The site on the helix-turn-helix domain of NimR, an Escherichia coli transcriptional regulator, poses a problem of mixed chemistry. It is mostly helical, and nonpolar side chains sit among polar and charged ones. A binder has to cover the former without stranding the latter away from water, here using the three CDR loops of a nanobody.

Target sequence: PKIRTMVEMMAKGPVEWGALGQWAGFFAMSERNLARLIVKETGLSFRQWRQQLQLIMALQGLVKGDTVQKVAHTLGYDSTTAFITMFKKGLGQTPGRYIAR

Starting nanobody: QVQLQESGGGLVQPGGSLRLSCAASGRTFNTLAMGWFRQAPGKGREFVASIILFVGLADYTDSVKGRFTISRDNAKNTMYLQMNNLKPEDTATYYCARSNFIVNLGKSGGYSHWGQGTQVTVSS

This is the structural model for those sequences.
Amino acid sequence: PKIRTMVEMMAKGPVEWGALGQWAGFFAMSERNLARLIVKETGLSFRQWRQQLQLIMALQGLVKGDTVQKVAHTLGYDSTTAFITMFKKGLGQTPGRYIAR
Amino acid sequence: QVQLQESGGGLVQPGGSLRLSCAASGRTFNTLAMGWFRQAPGKGREFVASIILFVGLADYTDSVKGRFTISRDNAKNTMYLQMNNLKPEDTATYYCARSNFIVNLGKSGGYSHWGQGTQVTVSS
């Protein structure tokens, strides 16, 4: 339920999600308990799971027609190049090529 | 806790069509992606298609583009592979798989749970 809520909040719009503590505060849990819940429910560390959410948010923006630059900015990357590097490393292709198939 | 069951395989003539189904049960709420792989006798398991559930983006291996379509039915918690214009080289055991990741979906290592497979044979 909490994991599903995190995904749903990200899908509804951009929200700054930096640290485990911010999510723990939102759910009124300790960081330790939230980290354990994430591993239990997803099989991933918080860092790994957050990376998946960032990629999903990127894809949602790109599918809606947002530019690569706008998507990078929305996700908090300092440069479009840094975002492209992360995206290509994660999904195997640049954002533009990935969406074009 | 997650169980996947393929169905819909069979014998079909070249040029024919089949629709494979993959029914998921158990704890499926954290599934982010699903995929289809196939394995012919004496060969390795080959990526066929994948879909990212929240965005509906699909990917396919080149040899099936334009002929196969991956889809899902949210109400039935079921993924499908529509296979049209089947060729003898499509003969294989087809496996469905799920992942908690949306990375490495073209590789078997990107998936955490697998079905037992369904046979597709394309022969005259």

All structures and binding outcomes here are model predictions, and experiments might show otherwise. Numbering runs sequentially along each chain and follows no antibody scheme. Each step makes substitutions in the incumbent, the best nanobody so far. The first incumbent is the starting design, which has no reliable pose on the target.

## Step 1: Arg27His and Phe29Met

With Arg27His and Phe29Met in CDR1, the binder is predicted to bind about as well as the incumbent. The pair removes most of a positive charge and swaps a ring for a flexible chain. Neither design settles into a dependable pose, so there are no contacts to compare, and the incumbent stays.

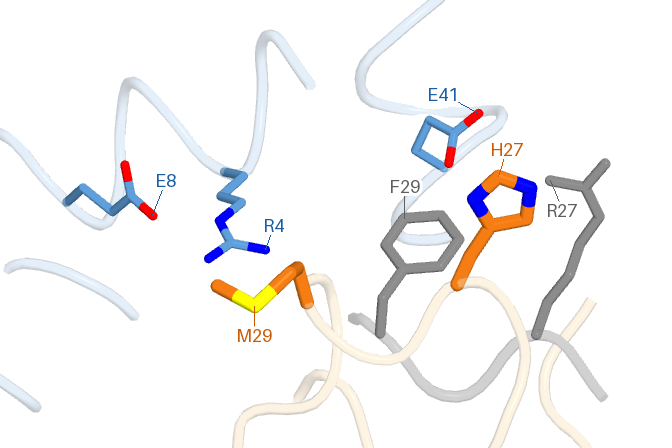
Arg27His and Phe29Met near target Arg4, Glu8 and Glu41, with old side chains gray, new ones orange and target residues blue. Throughout, dashed lines are the polar contacts of just the one model drawn; the text goes by what most predictions agree on, which may be fewer bonds.

## Step 2: Arg27Lys and Asn104Phe

With Arg27Lys in CDR1 and Asn104Phe in CDR3, the binder likely ranks below the incumbent in predicted binding. Lysine keeps the charge, while phenylalanine puts a hydrophobic ring in place of an amide. The pose remains uncertain and cannot explain the decline. Both are dropped.

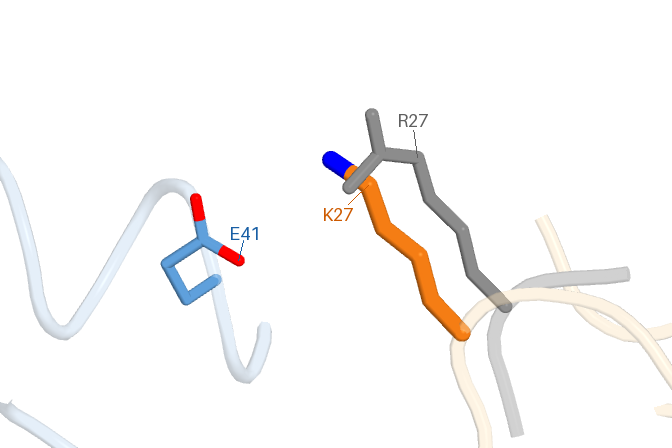
Arg27Lys with target Glu41.

## Step 3: Phe54Asn and Ile102Leu

Given Phe54Asn in CDR2 and Ile102Leu in CDR3, the variant is expected to fall short of the incumbent. One makes an aromatic position polar, and the other moves a side-chain branch. With the placement still unresolved, no contact accounts for the result, and neither is kept.

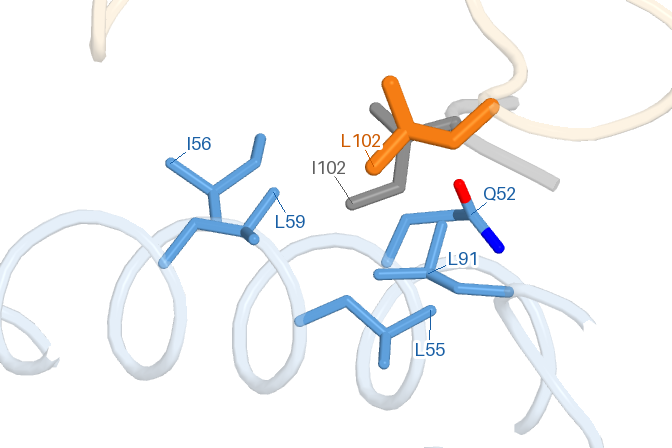
Ile102Leu with target Gln52, Leu55, Ile56, Leu59 and Leu91.

## Step 4: Val103Thr

With Val103Thr in CDR3, the binder is predicted to bind the target better. A credible pose now appears, with Thr103 resting against target Gly90. Threonine keeps valine's branched shape but trades a methyl for a hydroxyl. Glycine leaves the helix backbone exposed, so a small, partly polar neighbor may suit it, although no hydrogen bond is seen there. This variant becomes the incumbent.

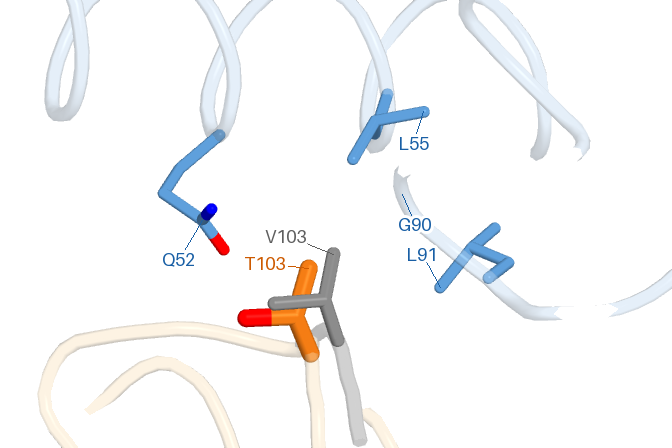
Val103Thr with target Gln52, Leu55, Gly90 and Leu91.

## Step 5: Phe54Ser and Phe101Leu

With Phe54Ser in CDR2 and Phe101Leu in CDR3, the binder likely ranks above the incumbent in predicted binding. Phe54 lies against target Val7 and Ile56, whereas serine only grazes Ile56 and Gln60. Leu101 keeps the phenylalanine's contacts with target Leu44 and Gln52.

Elsewhere, binder Val55 gains contact with target Gln60 and binder Asn100 with target Leu44, while binder Leu32 loses target Trp49. Shedding bulk may let the loops seat differently, but the credit cannot be divided. Both are carried forward.

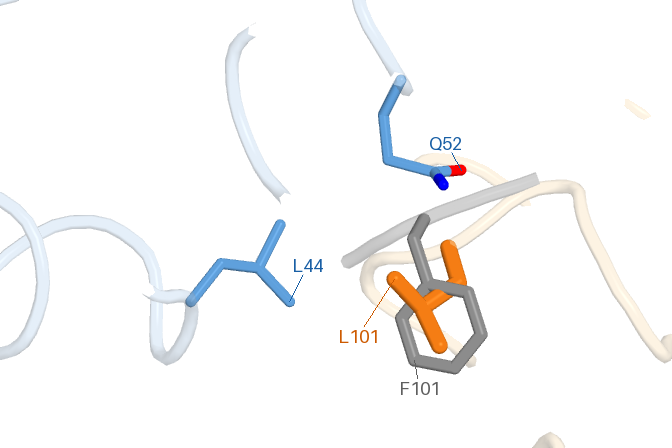
Phe101Leu with target Leu44 and Gln52.

## Step 6: Asn30Ser

Given Asn30Ser in CDR1, the variant is expected to roughly equal the incumbent in binding. Asn30 hydrogen-bonds to the backbone of target Glu41 and Thr42 and packs against Thr42. The shorter serine keeps only the packing, which suggests those bonds bring little net benefit, perhaps because water can replace them. The incumbent retains asparagine.

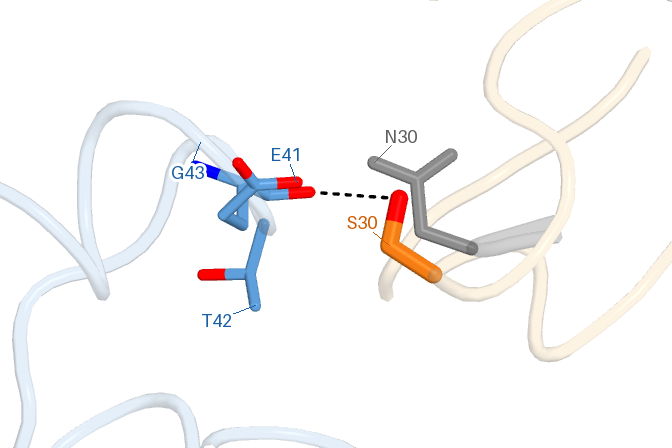
Asn30Ser with target Glu41, Thr42 and Gly43.

## Step 7: Leu32Asp, Leu57Asp and Leu101Phe

With Leu32Asp in CDR1, Leu57Asp in CDR2 and Leu101Phe in CDR3, the binder is predicted to bind worse. Leu32 packs against target Gln52 and Ile56, but aspartate holds no stable contact. Position 57 leaves target Leu59 and Val63, instead packing and hydrogen-bonding with Tyr98 and forming a salt bridge with target Arg101. Binder Phe101 keeps the leucine's partners, and binder Thr31 picks up target Ile56.

Carboxylates are costly to strip of water, and the new polar bonds may not repay the lost nonpolar packing. The restored ring could also contribute. All three are discarded.

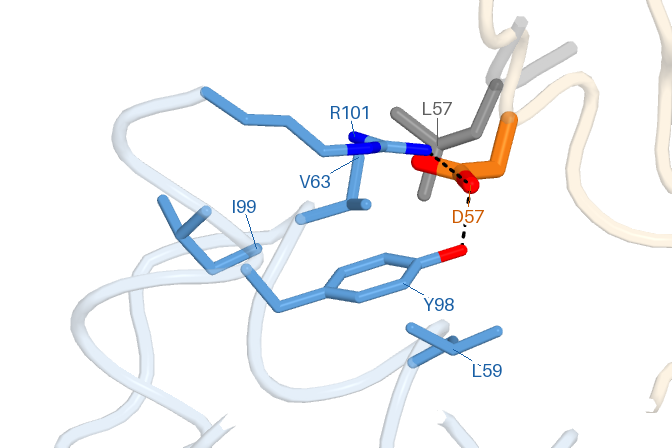
Leu57Asp with target Leu59, Val63, Tyr98 and Arg101.

## Step 8: Leu32Ile, Val55Met and Leu57Ile

With Leu32Ile in CDR1 and Val55Met and Leu57Ile in CDR2, the binder ranks far below the incumbent in predicted binding. In the incumbent, these positions cover target Gln52, Ile56, Leu59, Gln60 and Val63. The variant has no reliable pose. All three replacements are hydrophobic, so shape probably matters as well as greasiness, though no single culprit can be identified. None is kept.

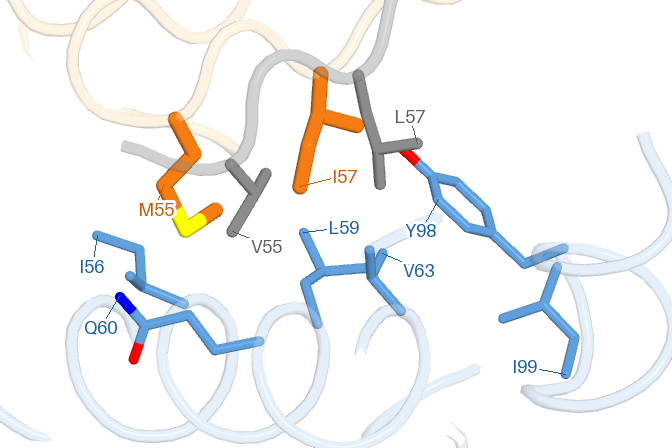
Leu57Ile and Val55Met with target Ile56, Leu59, Gln60 and Val63.

## Step 9: Arg27Tyr, Leu57Trp and Asn100Gly

Given Arg27Tyr, Leu57Trp and Asn100Gly, one in each loop, the variant is expected to fall far short of the incumbent. Its pose becomes uncertain. Tyrosine cannot reproduce the salt bridge from Arg27 to target Glu41, and tryptophan may be too large for leucine's place against target Leu59 and Val63. Glycine removes the side chain of Asn100, a residue that bonds to the target Thr42 backbone and touches Leu44. Any of these could matter, and the incumbent stands.

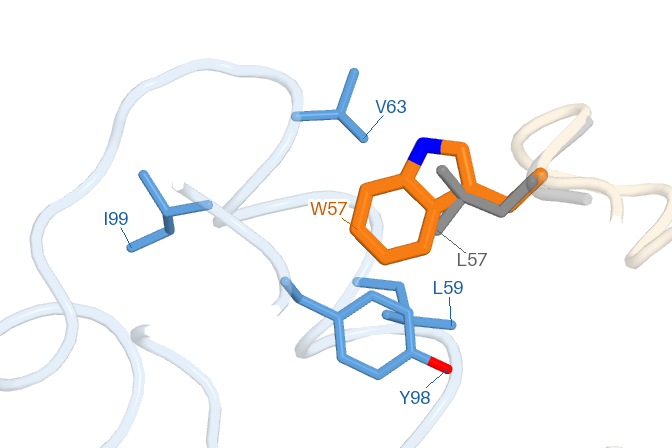
Leu57Trp with target Leu59, Val63 and Tyr98.

## Step 10: Ile52Gly and Ile102Val

With Ile52Gly in CDR2 and Ile102Val in CDR3, the binder is predicted to bind far worse. No dependable pose remains. Ile102 makes a backbone hydrogen bond to target Gln52 and nestles against target Leu55, Ile56 and Leu91, so valine may thin that packing. Binder Ile52 only brushes target Leu59 and Tyr98, but glycine there could loosen CDR2. The pair is dropped.

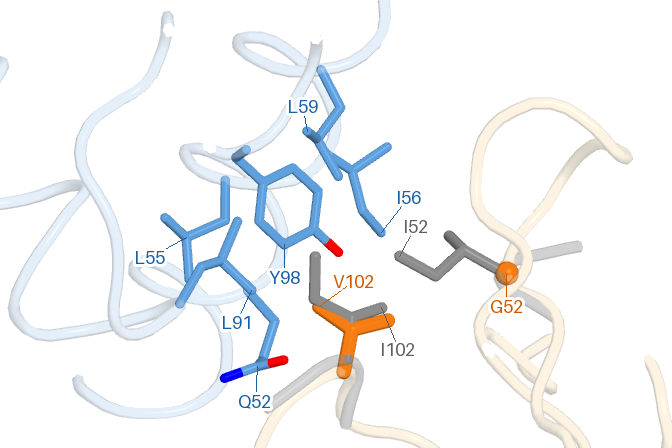
Ile102Val and Ile52Gly laid onto the incumbent's pose, with target Gln52, Leu55, Ile56, Leu59, Leu91 and Tyr98.

## Step 11: Phe29Tyr, Val55Gly and Leu57Ser

With Phe29Tyr in CDR1 and Val55Gly and Leu57Ser in CDR2, the binder likely ranks far below the incumbent in predicted binding. Its placement is again unresolved. Phe29, which leans on target Glu41, gains a hydroxyl, while CDR2 loses the side chains covering target Leu59, Gln60 and Val63. Losing that nonpolar cover is a plausible cause, though it is not tested alone. The incumbent stays.

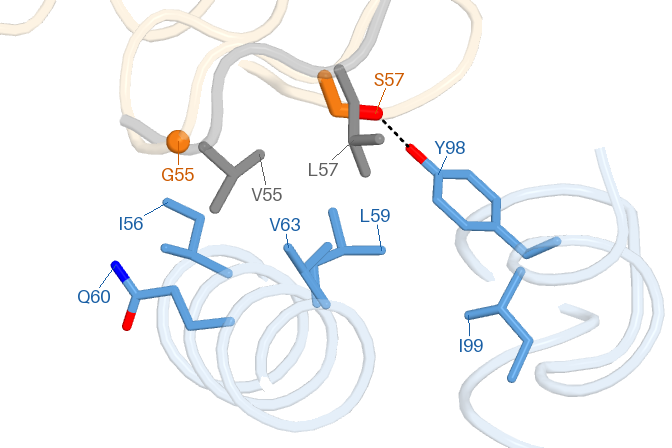
Leu57Ser and Val55Gly with target Ile56, Leu59, Gln60 and Val63.

## Step 12: Ile52Val and Ile102Trp

Given Ile52Val in CDR2 and Ile102Trp in CDR3, the variant is expected to bind far more weakly than the incumbent. It has no convincing pose. An indole may not fit where isoleucine meets target Leu55, Ile56 and Leu91, and could displace the backbone bond to target Gln52. Shortening binder Ile52 may also contribute. Neither is retained.

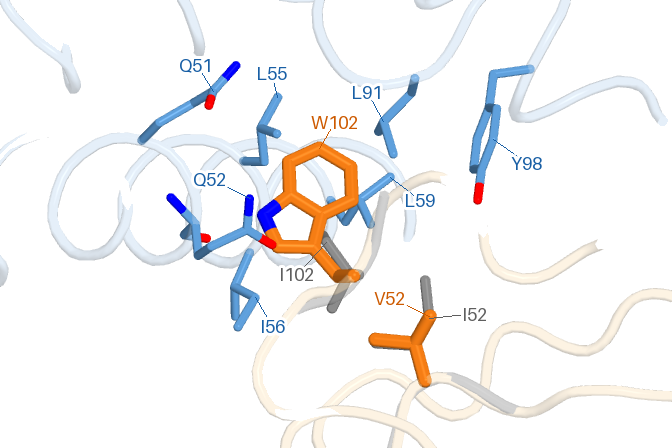
Ile102Trp and Ile52Val laid onto the incumbent's pose, with target Gln52, Leu55, Ile56, Leu59, Leu91 and Tyr98.

## Step 13: Val55Phe and Asp59Tyr

With Val55Phe and Asp59Tyr in CDR2, the binder is predicted to bind far worse. The pose is lost. A ring replaces the compact valine against target Leu59 and Gln60, and tyrosine removes the charge that pairs binder Asp59 with target Arg101. Crowding, the missing salt bridge or both could be responsible. Both are discarded.

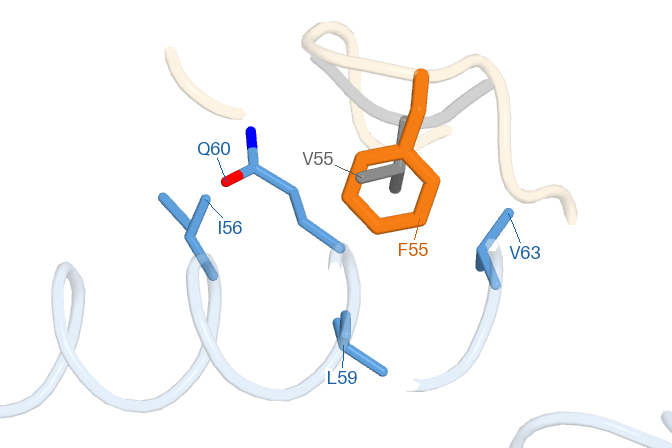
Val55Phe with target Ile56, Leu59, Gln60 and Val63.

## Step 14: Asn30Ser, Val55Ile and Ala58Thr

With Asn30Ser in CDR1 and Val55Ile and Ala58Thr in CDR2, the binder likely ranks above the incumbent in predicted binding. Ser30 keeps the backbone bond to target Glu41 and the packing on Thr42, but not the bond to Thr42. Position 55 shifts from target Leu59 to Ile56 while retaining Gln60. Position 58 has no lasting target contact before or after.

Binder Phe29 gains target Pro1 and binder Leu32 gains target Val7. Less favorably, binder Asn100 leaves target Leu44, and binder Arg27 approaches the like charge of target Lys40. Since Asn30Ser alone is neutral in step 6, the gain may come from CDR2, perhaps from isoleucine's extra carbon, but nothing isolates it. All three enter the incumbent.

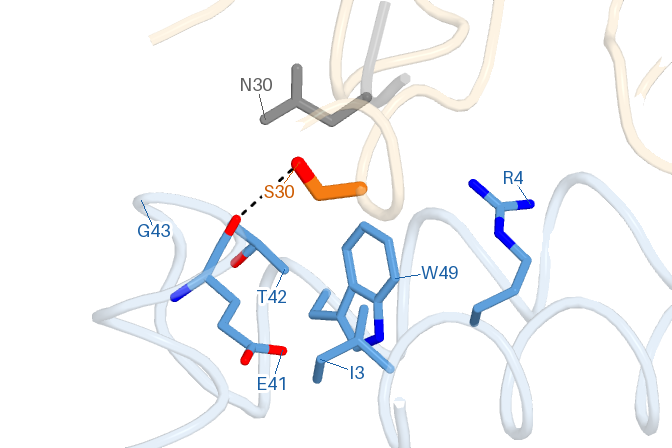
Asn30Ser with target Arg4, Glu41, Thr42 and Trp49.

## Step 15: Ile102Val, Asn104Gly and Ser108Glu

Given Ile102Val, Asn104Gly and Ser108Glu in CDR3, the variant is expected to roughly match the incumbent in binding. Val102 keeps the backbone bond to target Gln52 and the packing on target Leu55 and Ile56, losing only Leu91. Positions 104 and 108 make no steady target contact in either design. Valine's tolerance here points toward Ile52Gly as the problem in step 10, although the surrounding sequence differs. The incumbent is unchanged.

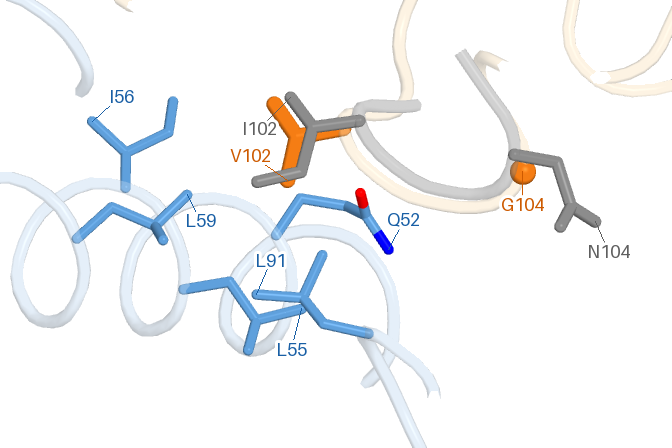
Ile102Val and Asn104Gly with target Gln52, Leu55, Ile56 and Leu91.

## Step 16: Leu101Ala, Ile102Ala and Thr103Val

With Leu101Ala, Ile102Ala and Thr103Val in CDR3, the binder is predicted to bind far worse. No reliable pose survives. The alanines cut back side chains that cover target Leu44, Gln52, Leu55, Ile56 and Leu91, and valine undoes the step 4 substitution beside target Gly90. Either change could plausibly unseat the loop. None is kept.

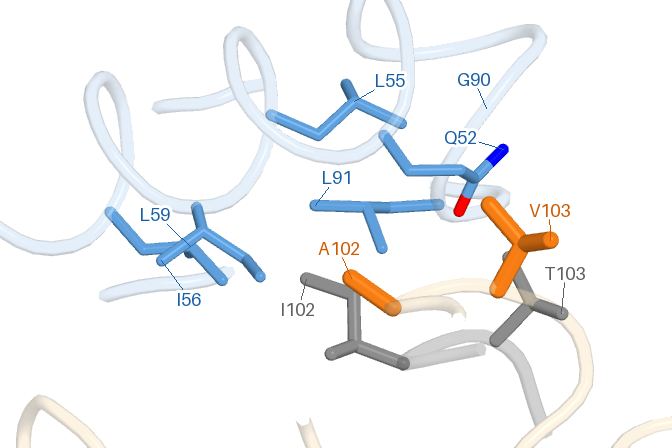
Ile102Ala and Thr103Val with target Gln52, Leu55, Ile56, Gly90 and Leu91.

## Step 17: Phe29Tyr, Ser30Asn and Ile52Phe

With Phe29Tyr and Ser30Asn in CDR1 and Ile52Phe in CDR2, the binder ranks far below the incumbent in predicted binding. Its position is no longer well defined. In the incumbent, Phe29 sits against target Pro1, Arg4 and Glu41, and binder Ile52 against target Ile56. Earlier incumbents accommodate Asn30, so the added hydroxyl at 29 or the ring at 52 is the likelier cause. The incumbent stays.

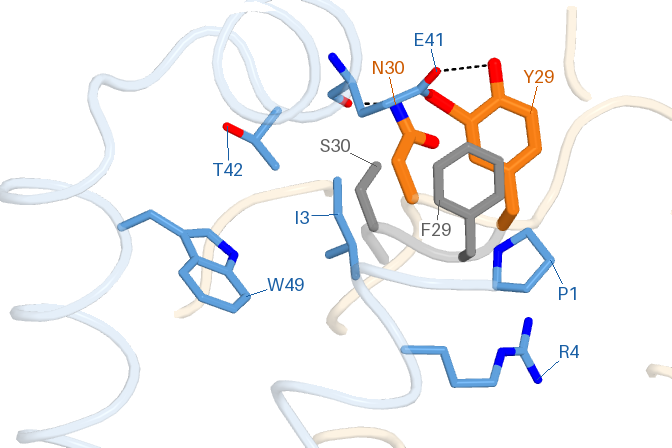
Phe29Tyr and Ser30Asn with target Pro1, Arg4, Glu41 and Thr42.

## Step 18: Asn100His

Given Asn100His in CDR3, the variant is expected to fall short of the incumbent in binding. Histidine packs against target Leu44 but gives up asparagine's hydrogen bond to the target Thr42 backbone. Binder Phe29 also loses target Pro1, while binder Arg27 moves away from target Lys40. The new packing and eased repulsion apparently do not cover the losses, suggesting that the amide's geometry suits this spot. Asparagine is retained.

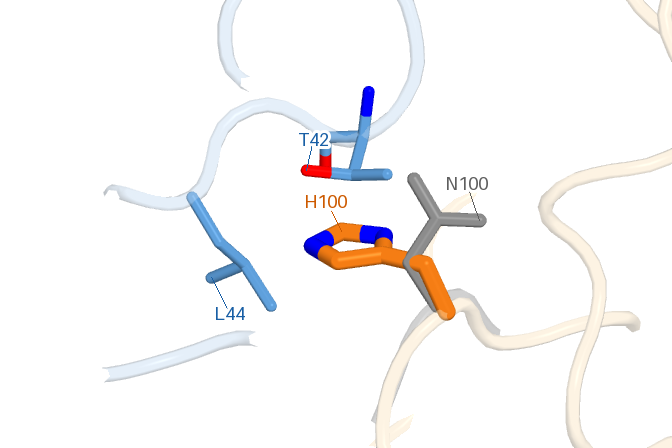
Asn100His with target Thr42 and Leu44.

## What the target asks of a binder

The best design is the step 14 variant, carrying Asn30Ser, Phe54Ser, Val55Ile, Ala58Thr, Phe101Leu and Val103Thr. It is predicted to bind far better than the start, with moderate confidence in its interface.

Final nanobody: QVQLQESGGGLVQPGGSLRLSCAASGRTFSTLAMGWFRQAPGKGREFVASIILSIGLTDYTDSVKGRFTISRDNAKNTMYLQMNNLKPEDTATYYCARSNLITNLGKSGGYSHWGQGTQVTVSS

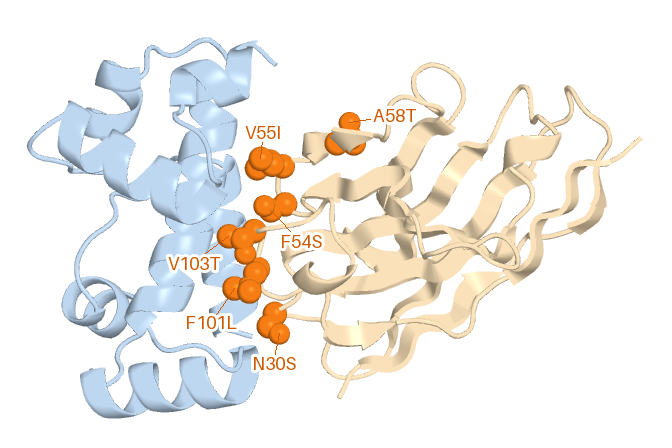
The final complex, with the target pale blue, the binder pale orange and side chains that differ from the start as orange spheres.

The predictions favor medium-sized aliphatic side chains over the target's helical face. Binder Leu32, Ile52, Ile55 and Ile102 converge on target Ile56, while binder Leu57 covers target Leu59 and Val63, and binder Leu101 meets target Leu44 and Gln52. Position 102 also bonds through its backbone to target Gln52 and appears to accept valine. Binder Phe29 supplies a ring against target Pro1, Arg4 and Glu41.

Around this packing, the predictions favor small polar residues. Single substitutions support binder Thr103 beside target Gly90 and binder Asn100 at the target Thr42 backbone. Serine or asparagine serves at position 30, and binder Asp59 pairs with target Arg101.

The changes to avoid are less certain, because most come in groups. Predicted binding falls in variants with aspartate at binder positions 32 and 57, larger rings at 52, 55, 57 or 102, tyrosine at 29, or packing residues cut down to glycine, alanine or serine. Even swaps among similar hydrophobic residues can cost the pose, so the predictions favor matching shape as closely as polarity.